Researcher: How does a small helical binder cover a patch of leucines and proline while also satisfying the arginines, lysine and acidic residues around it? That is the problem at this site on phosphoribosyl-dephospho-CoA transferase from Bacillales.

The target sequence: MEIRTHDIIRVDDISKLVCLTEVPEWVTGELTDKPFVVVRRAAGLEGRVPVGIRGETRNQRFGCFLPEEECSIVISPEQLTKEKPWKQTDRRLSIVAIEVLDRVDELMTSEEMIWGPTGSVGFELASGLDTAHAGSDLDLVIRSDQPLPMDKAKRLVQELSQFPVHIDVQLETGKGACSLAEYSRGQDSLLLKTVNGPMLVKDPWSEH

The starting 65-residue minibinder: MTEKEKIIQHIAKKFLEDFLEEKKSFTPEELEENFEEKAEEEKEVYEFFGVEFTKEVFRKVLKLL

Predicted complex (target, then binder):
């Protein structure tokens, strides 16, 4: 099973995490309540997957590693889109970012996009825990191994801008991720986030 | 220019273009608040370059203004 950035992994045994720095107290508490980690865009370490934990505040972010043999339950954004757990929750009645997912799904299906929710909404859908709130943005990933046609990128950006919630889309190319909105501008360079850091590229599928 | 300096200029220019498309007038406080919100949305990039990067990019925004 391929484990990719944005995947969510349930951690059955917190002691299996490999941390290169001292573990803040809030991390242990967070994982006790919410035993899920998110795969980071970072280099792996000797059969270990780079993962992150977020706390209740903006500055509570912590990175470490999870051995591949401990990654038994992996939930991808695309699997959330396949299973559509947002249809089974009353949370969509009070959380706009969840409510809109049916309409986002219609749009993405009509454009034949491989996509899924990420961020606090994706985390909530994967874990069943209430991590999104009324003011949450909707973070999405679109996965495209081939260059995305510019007219399609522009249509997607235009349609997504009509929603009553801010929607942030990461375009994952296999080489890294860039903003769909930035890509849709068609300019000579754009910022690509890679496992080796951000870089300016002309073509996000070639790192040039 | 170094690669880091090219990235600073790219981020600053993009931010300012987006900001000015939405705002016909603004206070310095509105500009800074909006910038900090956008920097938080792209925190992965900002953290890669270290604790001073946010200030470096914002200074560039002010120079381009």
């Amino acid at each position: 099973m391929e484990i990719r950035t944005h995947d969510i992994i349930r951690v059955d045994d917190i002691s299996k995490l490999v941390c290169l720095t001292e573990v803040p107290e809030w991390v242990t508490g967070e994982l006790t309540d919410k035993p899920f980690v998110v795969v980071r865009r970072a280099a792996g370490l000797e059969g270990r997957v780079p993962v992150g934990i977020r706390g209740e505040t903006r500055n509570q972010r912590f990175g470490c590693f999870l051995p591949e043999e401990e990654c038994s339950i992996v939930i991808s954004p695309e699997q959330l889109t396949k299973e559509k757990p947002w249809k089974q929750t009353d949370r969509r009645l009070s959380i706009v970012a969840i409510e809109v997912l049916d309409r986002v799904d219609e749009l993405m299906t009509s454009e034949e996009m491989i996509w899924g929710p990420t961020g606090s909404v994706g985390f909530e859908l994967a874990s069943g825990l209430d991590t999104a709130h009324a003011g949450s943005d909707l973070d999405l990933v679109i996965r495209s191994d081939q260059p995305l046609p510019m007219d399609k990128a522009k249509r997607l950006v235009q349609e997504l801008s009509q929603f009553p919630v801010h929607i942030d889309v990461q375009l994952e190319t296999g080489k890294g991720a860039c903003s769909l909105a930035e890509y849709s501008r068609g300019q000579d360079s754009l910022l690509l986030k890679t496992v080796n850091g951000p870089m300016l590229v002309k073509d996000p599928w070639s790192e040039h | 220019m170094t690669e880091k300096e090219k990235i600073i200029q790219h981020i600053a220019k993009k931010f300012l273009e987006d900001f000015l498309e939405e705002k016909k007038s603004f206070t310095p406080e509105e500009l800074e608040e909006n910038f900090e919100e956008k920097a938080e949305e792209e925190k992965e990039v900002y953290e890669f370059f270290g604790v001073e990067f946010t200030k470096e990019v914002f200074r560039k925004v002010l120079k381009l203004l």

Modeller: The structures and the direction of every binding change are computed, and no measurement confirms them. The binder's first helix lies against target Leu191 and Leu200, while its second reaches target Pro198 and several basic residues. Each design mutates the working design, meaning the best binder so far, and its mutations carry forward only if it does better.

Researcher: Does the Glu42Leu, Glu44Gly variant show enhanced affinity over the starting design?

Modeller: No, predicted affinity is greatly diminished. In the starting second helix, both glutamates form salt bridges with target Lys193, and Glu44 also pairs with target Arg41. The variant cannot be placed reliably on the target. Removing both charges probably hurts, and glycine may also destabilize the helix.

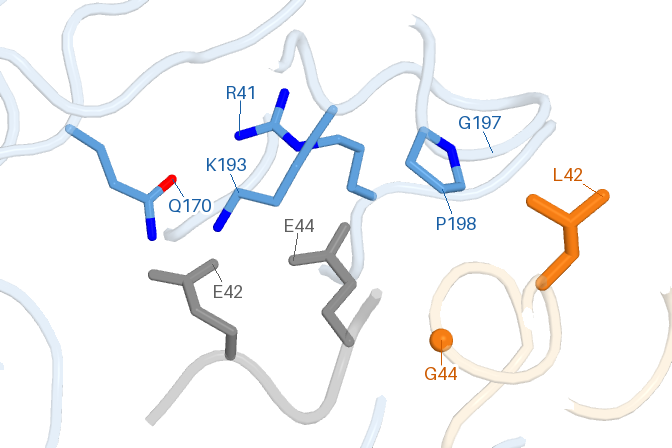
Glu42Leu and Glu44Gly near target Arg41 and Lys193, with old side chains gray, new ones orange and target residues blue. Here and below, any dashes link polar atoms that lie close in one sampled model; a bond that most other predictions lack is treated as absent in the text.

Researcher: Is binding preserved with Lys14Arg and Phe48Tyr?

Modeller: Preserved and improved, in the prediction. In the first helix, Lys14 only rests against target Glu182, whereas arginine forms a salt bridge with it, despite lying against the positive target Arg185. In the second, Tyr48 keeps the ring's contact with target Asn196, Gly197 and Pro198 and adds a hydrogen bond to the Asn196 backbone. Either could explain the gain, and both enter the working design.

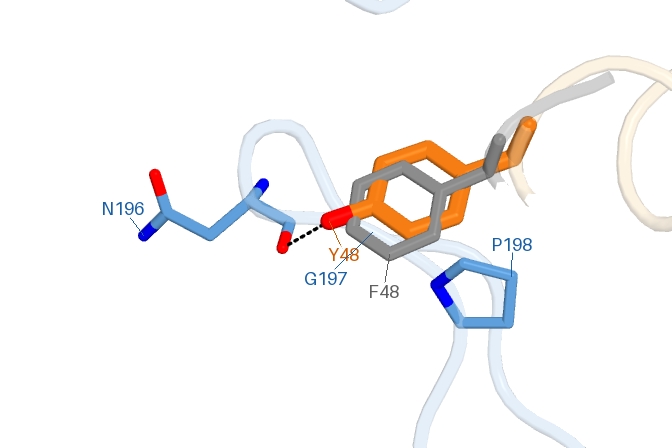
Phe48Tyr beside target Asn196, Gly197 and Pro198.

Researcher: With Glu47Asn and Phe49Leu, would you call the result a stronger or weaker binder?

Modeller: Much weaker, as modelled. Binder Glu47 pairs with target Arg61, while the shorter, neutral asparagine finds no lasting partner. Leu49 still meets target Pro198, but binder Ile7 loses target Leu191 and Pro198. Lost charge pairing and poorer packing may both contribute.

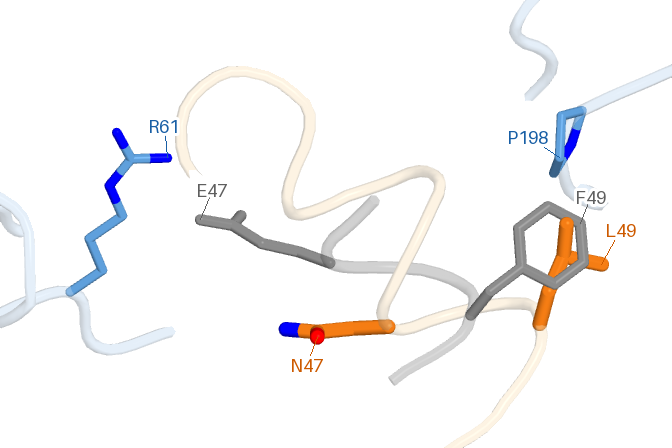
Glu47Asn and Phe49Leu with target Arg61 and Pro198.

Researcher: Would Ile7Thr with Glu17Asp tighten or loosen the grip?

Modeller: Loosen it, by prediction. Binder Ile7 nestles against target Leu191, Pro198 and Leu200, while threonine only grazes the leucines. A smaller, polar side chain probably suits this oily patch less well. Asp17 also gives up a faint contact with target Gln187.

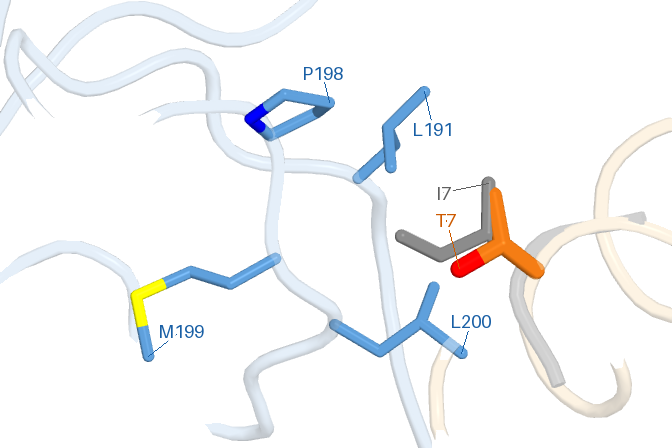
Ile7Thr against target Leu191, Pro198, Met199 and Leu200.

Researcher: Briefly, what is the binding consequence of Arg14Met, Glu17Ile and Glu40Leu?

Modeller: A steep predicted decline. Methionine still touches target Glu182 but cannot form arginine's salt bridge. Leu40 leaves target Arg58 and merely brushes target Arg61, while Ile17 stays marginal at target Gln187. The added hydrophobic side chains seem to find little to bury against.

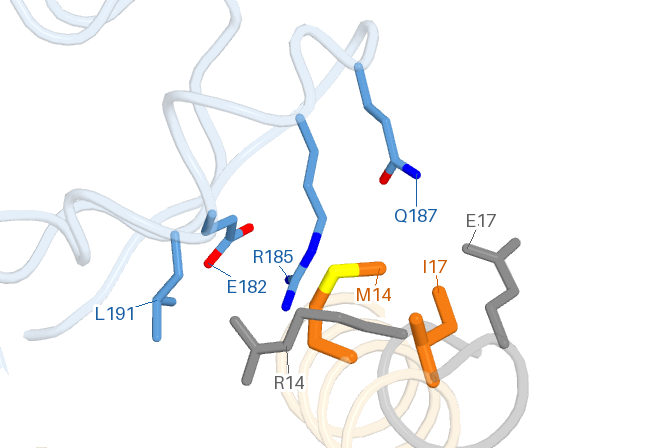
Arg14Met and Glu17Ile near target Glu182, Arg185 and Gln187.

Researcher: Is binding worse or better with Arg14Gln and Glu44Lys?

Modeller: It is predicted to be far worse. No dependable arrangement of the complex emerges, so I can reason only from the old contacts. Glutamine removes the charge facing target Glu182, and lysine would put a positive charge beside target Arg41 and Lys193, likely turning attraction into repulsion.

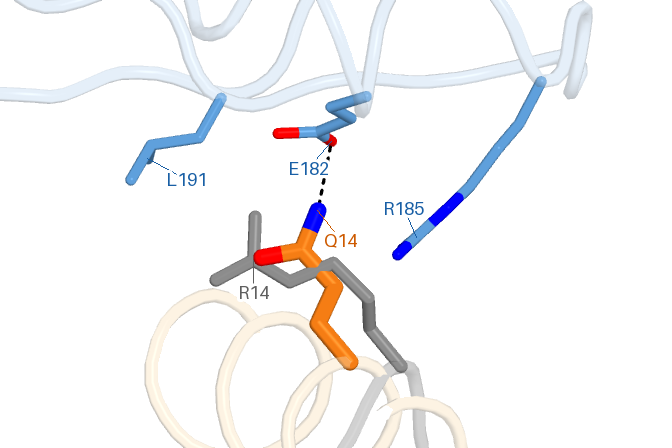
Arg14Gln with target Glu182, Arg185 and Leu191.

Researcher: Do His10Ala and Lys43Asn enhance affinity over the working design?

Modeller: No, computed affinity falls sharply. Binder His10 hydrogen bonds to target Glu182 and lies against target Ser189, Leu190 and Leu200. Alanine retains only a glancing contact with Leu200. Asn43 removes a positive charge near target Arg54 and hydrogen bonds to target Arg61, apparently too little compensation.

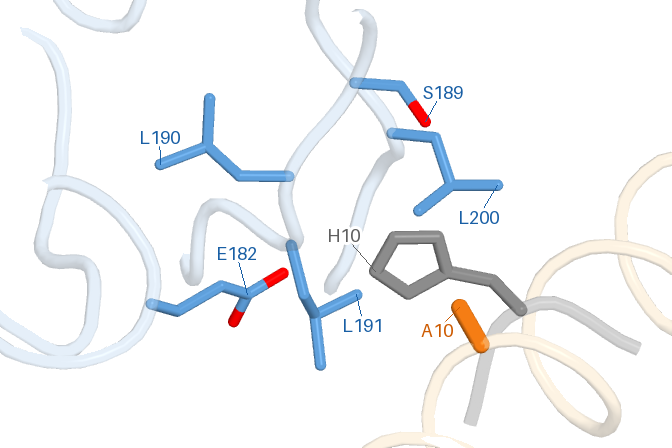
His10Ala near target Glu182, Ser189, Leu190 and Leu200.

Researcher: Does binding hold up with Arg14Lys, Leu20Lys and Tyr48Phe?

Modeller: No, predicted binding is much reduced. The two reversions remove the salt bridge to target Glu182 and the hydrogen bond to the target Asn196 backbone. Binder position 20 has no consistent target contact with either side chain, though a charge there could affect the binder's own fold.

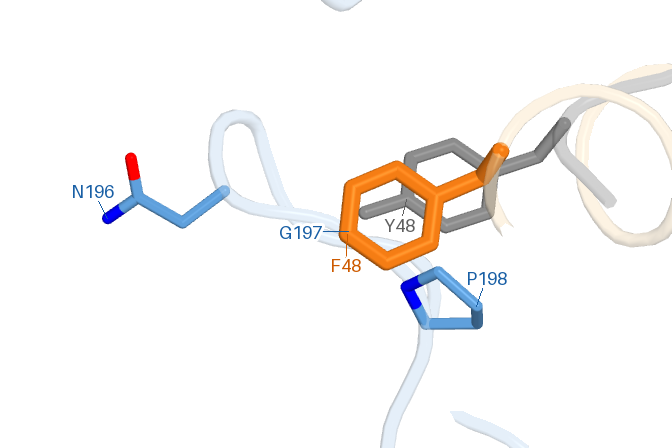
Tyr48Phe beside target Asn196, Gly197 and Pro198.

Researcher: Would Arg14Leu with Tyr48Lys make a stronger or weaker binder?

Modeller: A far weaker one is expected, and where it would sit is uncertain. Leucine has no charge to pair with target Glu182, and lysine lacks the flat ring that covers target Gly197 and Pro198. Each of the two contacting helices plausibly loses an anchor.

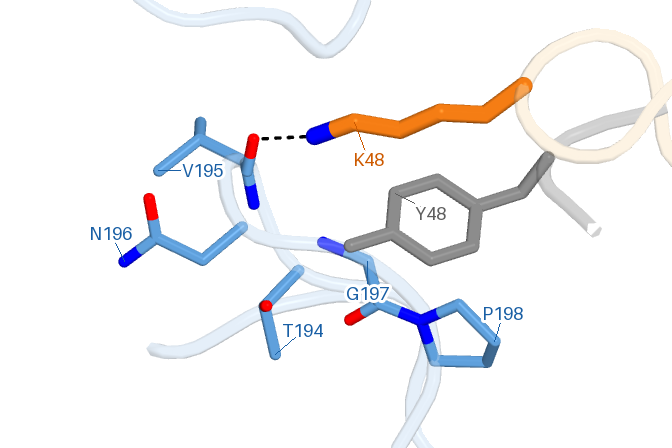
Tyr48Lys along target residues Thr194 to Pro198.

Researcher: Do Arg14Phe, Glu44Arg and Glu47Ala tighten or loosen the hold?

Modeller: They loosen it greatly in the model, leaving no trustworthy placement. The original residues pair with target Glu182, with target Arg41 and Lys193, and with target Arg61, respectively. None of the replacements has the charge to keep those bridges, which probably accounts for the drop.

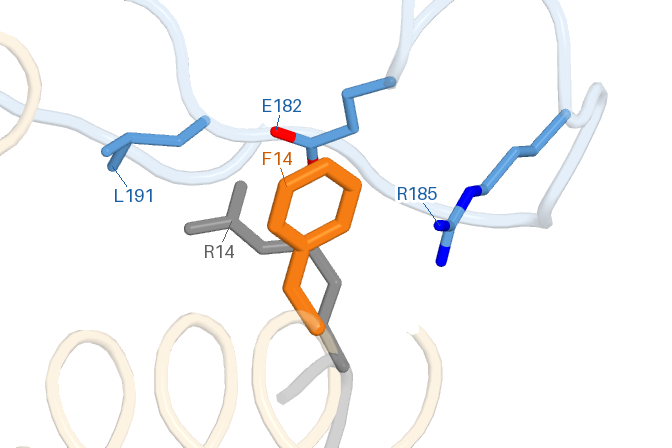
Arg14Phe with target Glu182, Arg185 and Leu191.

Researcher: Sum up the effect of Glu44Pro and Tyr48Phe on binding.

Modeller: A large computed decline. Pro44 loses the bridges to target Arg41 and Lys193, and proline, lacking a backbone amide hydrogen, tends to disrupt helices. Phe48 stays on target Gly197 and Pro198 but lets go of Asn196. Their separate costs are unknown.

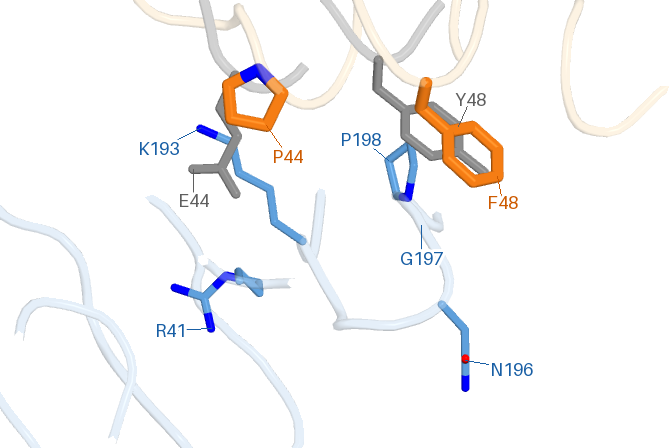
Glu44Pro and Tyr48Phe near target Arg41, Lys193, Asn196 and Pro198.

Researcher: Is binding better or worse with Arg14Ile, Glu40Tyr and Lys43Arg?

Modeller: Much worse, as predicted. Arg43 does bridge to target Asp137 and Asp139, and Tyr40 hydrogen bonds to target Asn59. But the binder shifts, Ile14 cannot pair with target Glu182, and binder Glu44 loses its bridge to target Arg41. The new contacts appear to come at the expense of more useful ones.

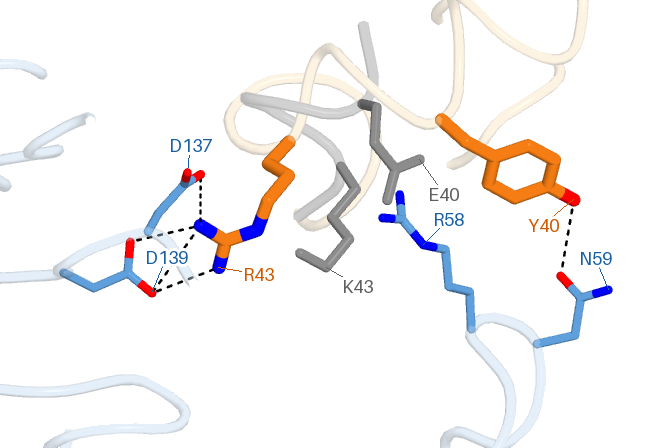
Lys43Arg and Glu40Tyr near target Arg58, Asn59, Asp137 and Asp139, with the old binder overlaid on the new pose.

Researcher: Is affinity enhanced by Ile7Met, Glu44Phe and Val45Glu?

Modeller: No, modelled affinity is greatly diminished. Met7 keeps to the hydrophobic patch, but the binder moves. Phe44 trades salt bridges for contact with target Gly52, Ile53, Arg54 and Arg61. Glu45 abandons valine's seat on target Leu191, Lys193 and Pro198, hydrogen bonding to target Gln170 and the Arg41 backbone instead. Swapping the charged and nonpolar roles of these neighbours seems to mismatch the surface.

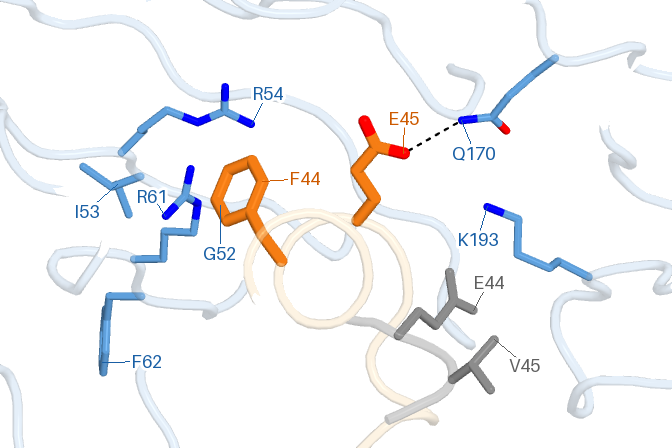
Glu44Phe and Val45Glu near target Arg54, Arg61, Gln170 and Lys193, with the old binder overlaid on the new pose.

Researcher: Is binding preserved in the Ile7Leu, Glu41Leu, Phe49Leu variant?

Modeller: No, it is predicted to fall a long way. Leu7 keeps target Leu200 but loses Leu191 and Pro198. Leu49 also loses target Pro198, as does binder Val45. Leu41 exchanges a hydrogen bond to target His166 for one from its backbone to target Arg61. Thinner coverage of the hydrophobic patch is a likely cause.

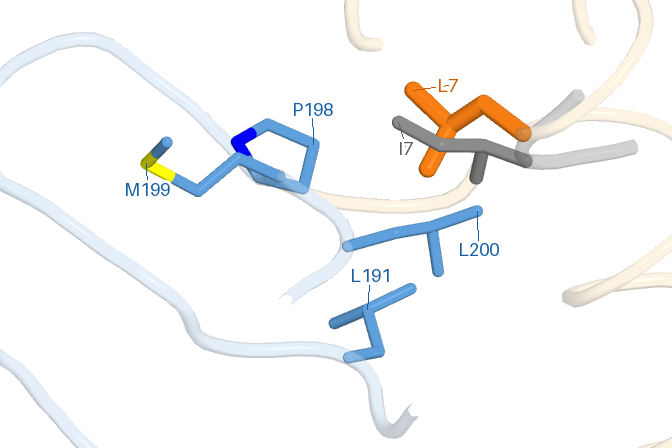
Ile7Leu against target Leu191, Pro198, Met199 and Leu200.

Researcher: Would you call the binder stronger or weaker with Glu3Gln, Phe49Tyr and Thr54Glu?

Modeller: Stronger, by prediction. Two previously unengaged binder positions find partners: Gln3 hydrogen bonds to the backbone of target Pro198, and Glu54, in the third helix, forms a salt bridge with target Arg58. Tyr49 keeps a ring on target Pro198. Extending the interface while retaining its centre may explain the gain, though no single mutation can be credited. All three join the working design.

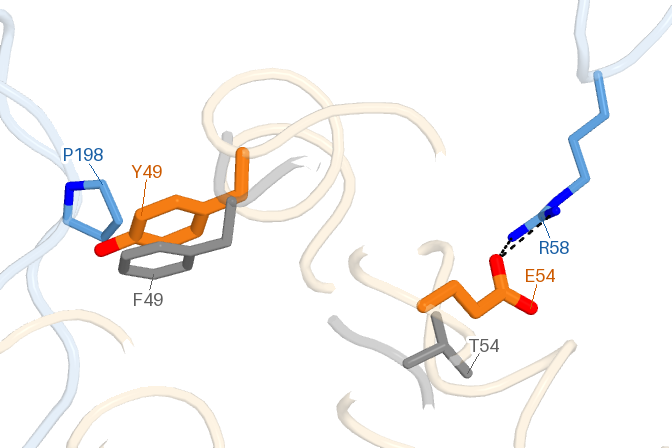
Phe49Tyr and Thr54Glu with target Pro198 and Arg58.

Researcher: Would Gln3Thr and Glu44Ala tighten or loosen that grip?

Modeller: Loosen it considerably, according to the computation. Thr3 loses the hydrogen bond to target Pro198, Ala44 reaches neither Arg41 nor Lys193 on the target, and the binder sits differently. The lost contacts may help set its orientation.

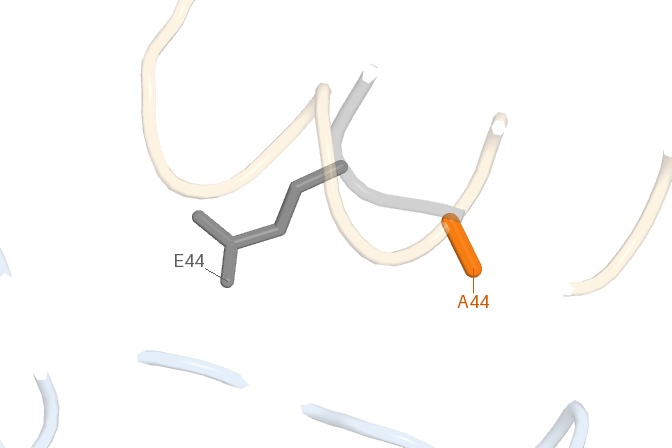
Glu44Ala with the old binder overlaid on the new pose and no target residue near enough to draw.

Researcher: What do Ile7Leu, His10Gln and Glu41Tyr do to binding?

Modeller: A large predicted decline, which the contacts don't fully explain. Leu7 loses only target Met199. Gln10 keeps the hydrogen bond to target Glu182 and gains target Ser189 while leaving Leu190. Tyr41 hydrogen bonds to target Asp137 as well as His166. One possible cost is indirect, since binder Glu42 loses target Leu191 and its bridge to target Lys193.

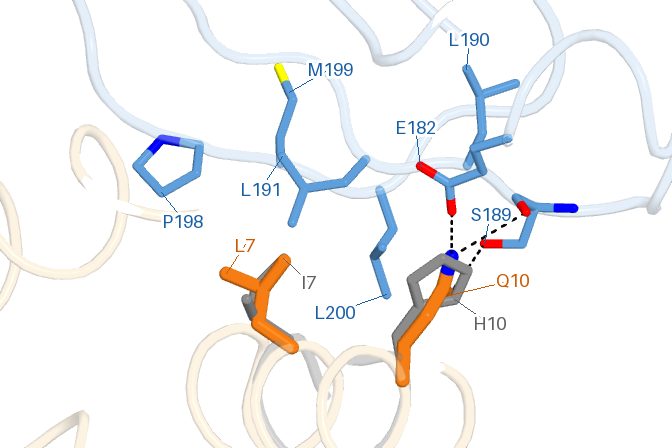
His10Gln and Ile7Leu near target Glu182, Ser189, Leu191 and Leu200.

Researcher: Is binding worse or better with Ala39Trp, Lys43Asp and Tyr49Trp?

Modeller: Far worse in the prediction, and the reason is unclear. Asp43 replaces a like-charge encounter with salt bridges to target Arg54 and Arg61, Trp49 remains on target Pro198, and Trp39 just skims target Arg58. Binder Glu42 again loses target Leu191 and Lys193, so the mutations may disturb how the second helix sits.

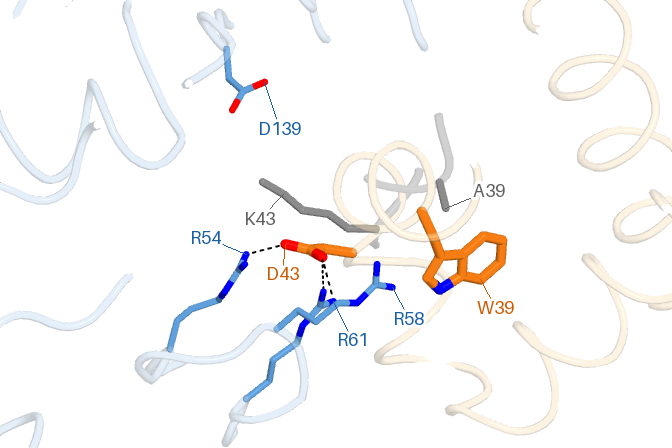
Lys43Asp and Ala39Trp near target Arg54, Arg58, Arg61 and Asp139.

Researcher: Which design comes out best overall?

Modeller: The one carrying Glu3Gln, Lys14Arg, Phe48Tyr, Phe49Tyr and Thr54Glu. It is predicted to bind better than the start, and its interface is modelled with confidence.

Its sequence: MTQKEKIIQHIAKRFLEDFLEEKKSFTPEELEENFEEKAEEEKEVYEYYGVEFEKEVFRKVLKLL

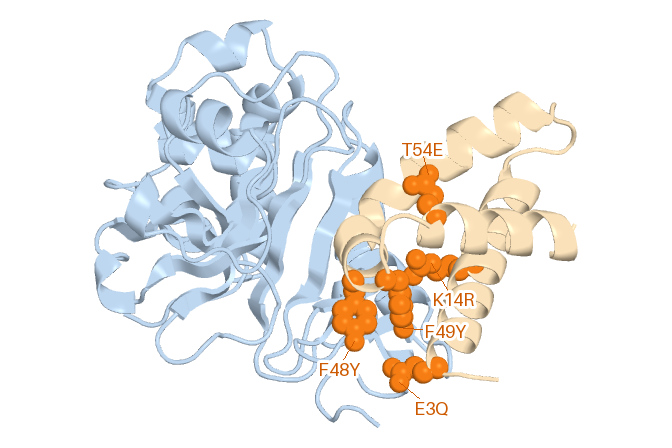
The final complex, with the target pale blue, the binder pale orange and side chains that differ from the start as orange spheres.

Researcher: What does this target want from a binder?

Modeller: The predictions favor a nonpolar centre, with binder Ile7, Ile11 and Val45 covering the patch around target Leu191, and tyrosines at 48 and 49 against target Pro198. Around it they favor matched charges: binder Arg14 for target Glu182, and binder Asp18, Glu44, Glu47 and Glu54 for target Arg185, Arg41, Arg61 and Arg58, respectively. Binder Gln3 and Tyr48 add hydrogen bonds to the target backbone, while binder His10 both packs and hydrogen bonds.

Because mutations come in groups, each position's importance is an inference. Still, every design that replaces binder Glu44, Arg14 or Tyr48 fares far worse. The predictions argue against removing those side chains, thinning the hydrophobic contact, putting glycine or proline in the second helix, or gaining new salt bridges at the expense of established contacts.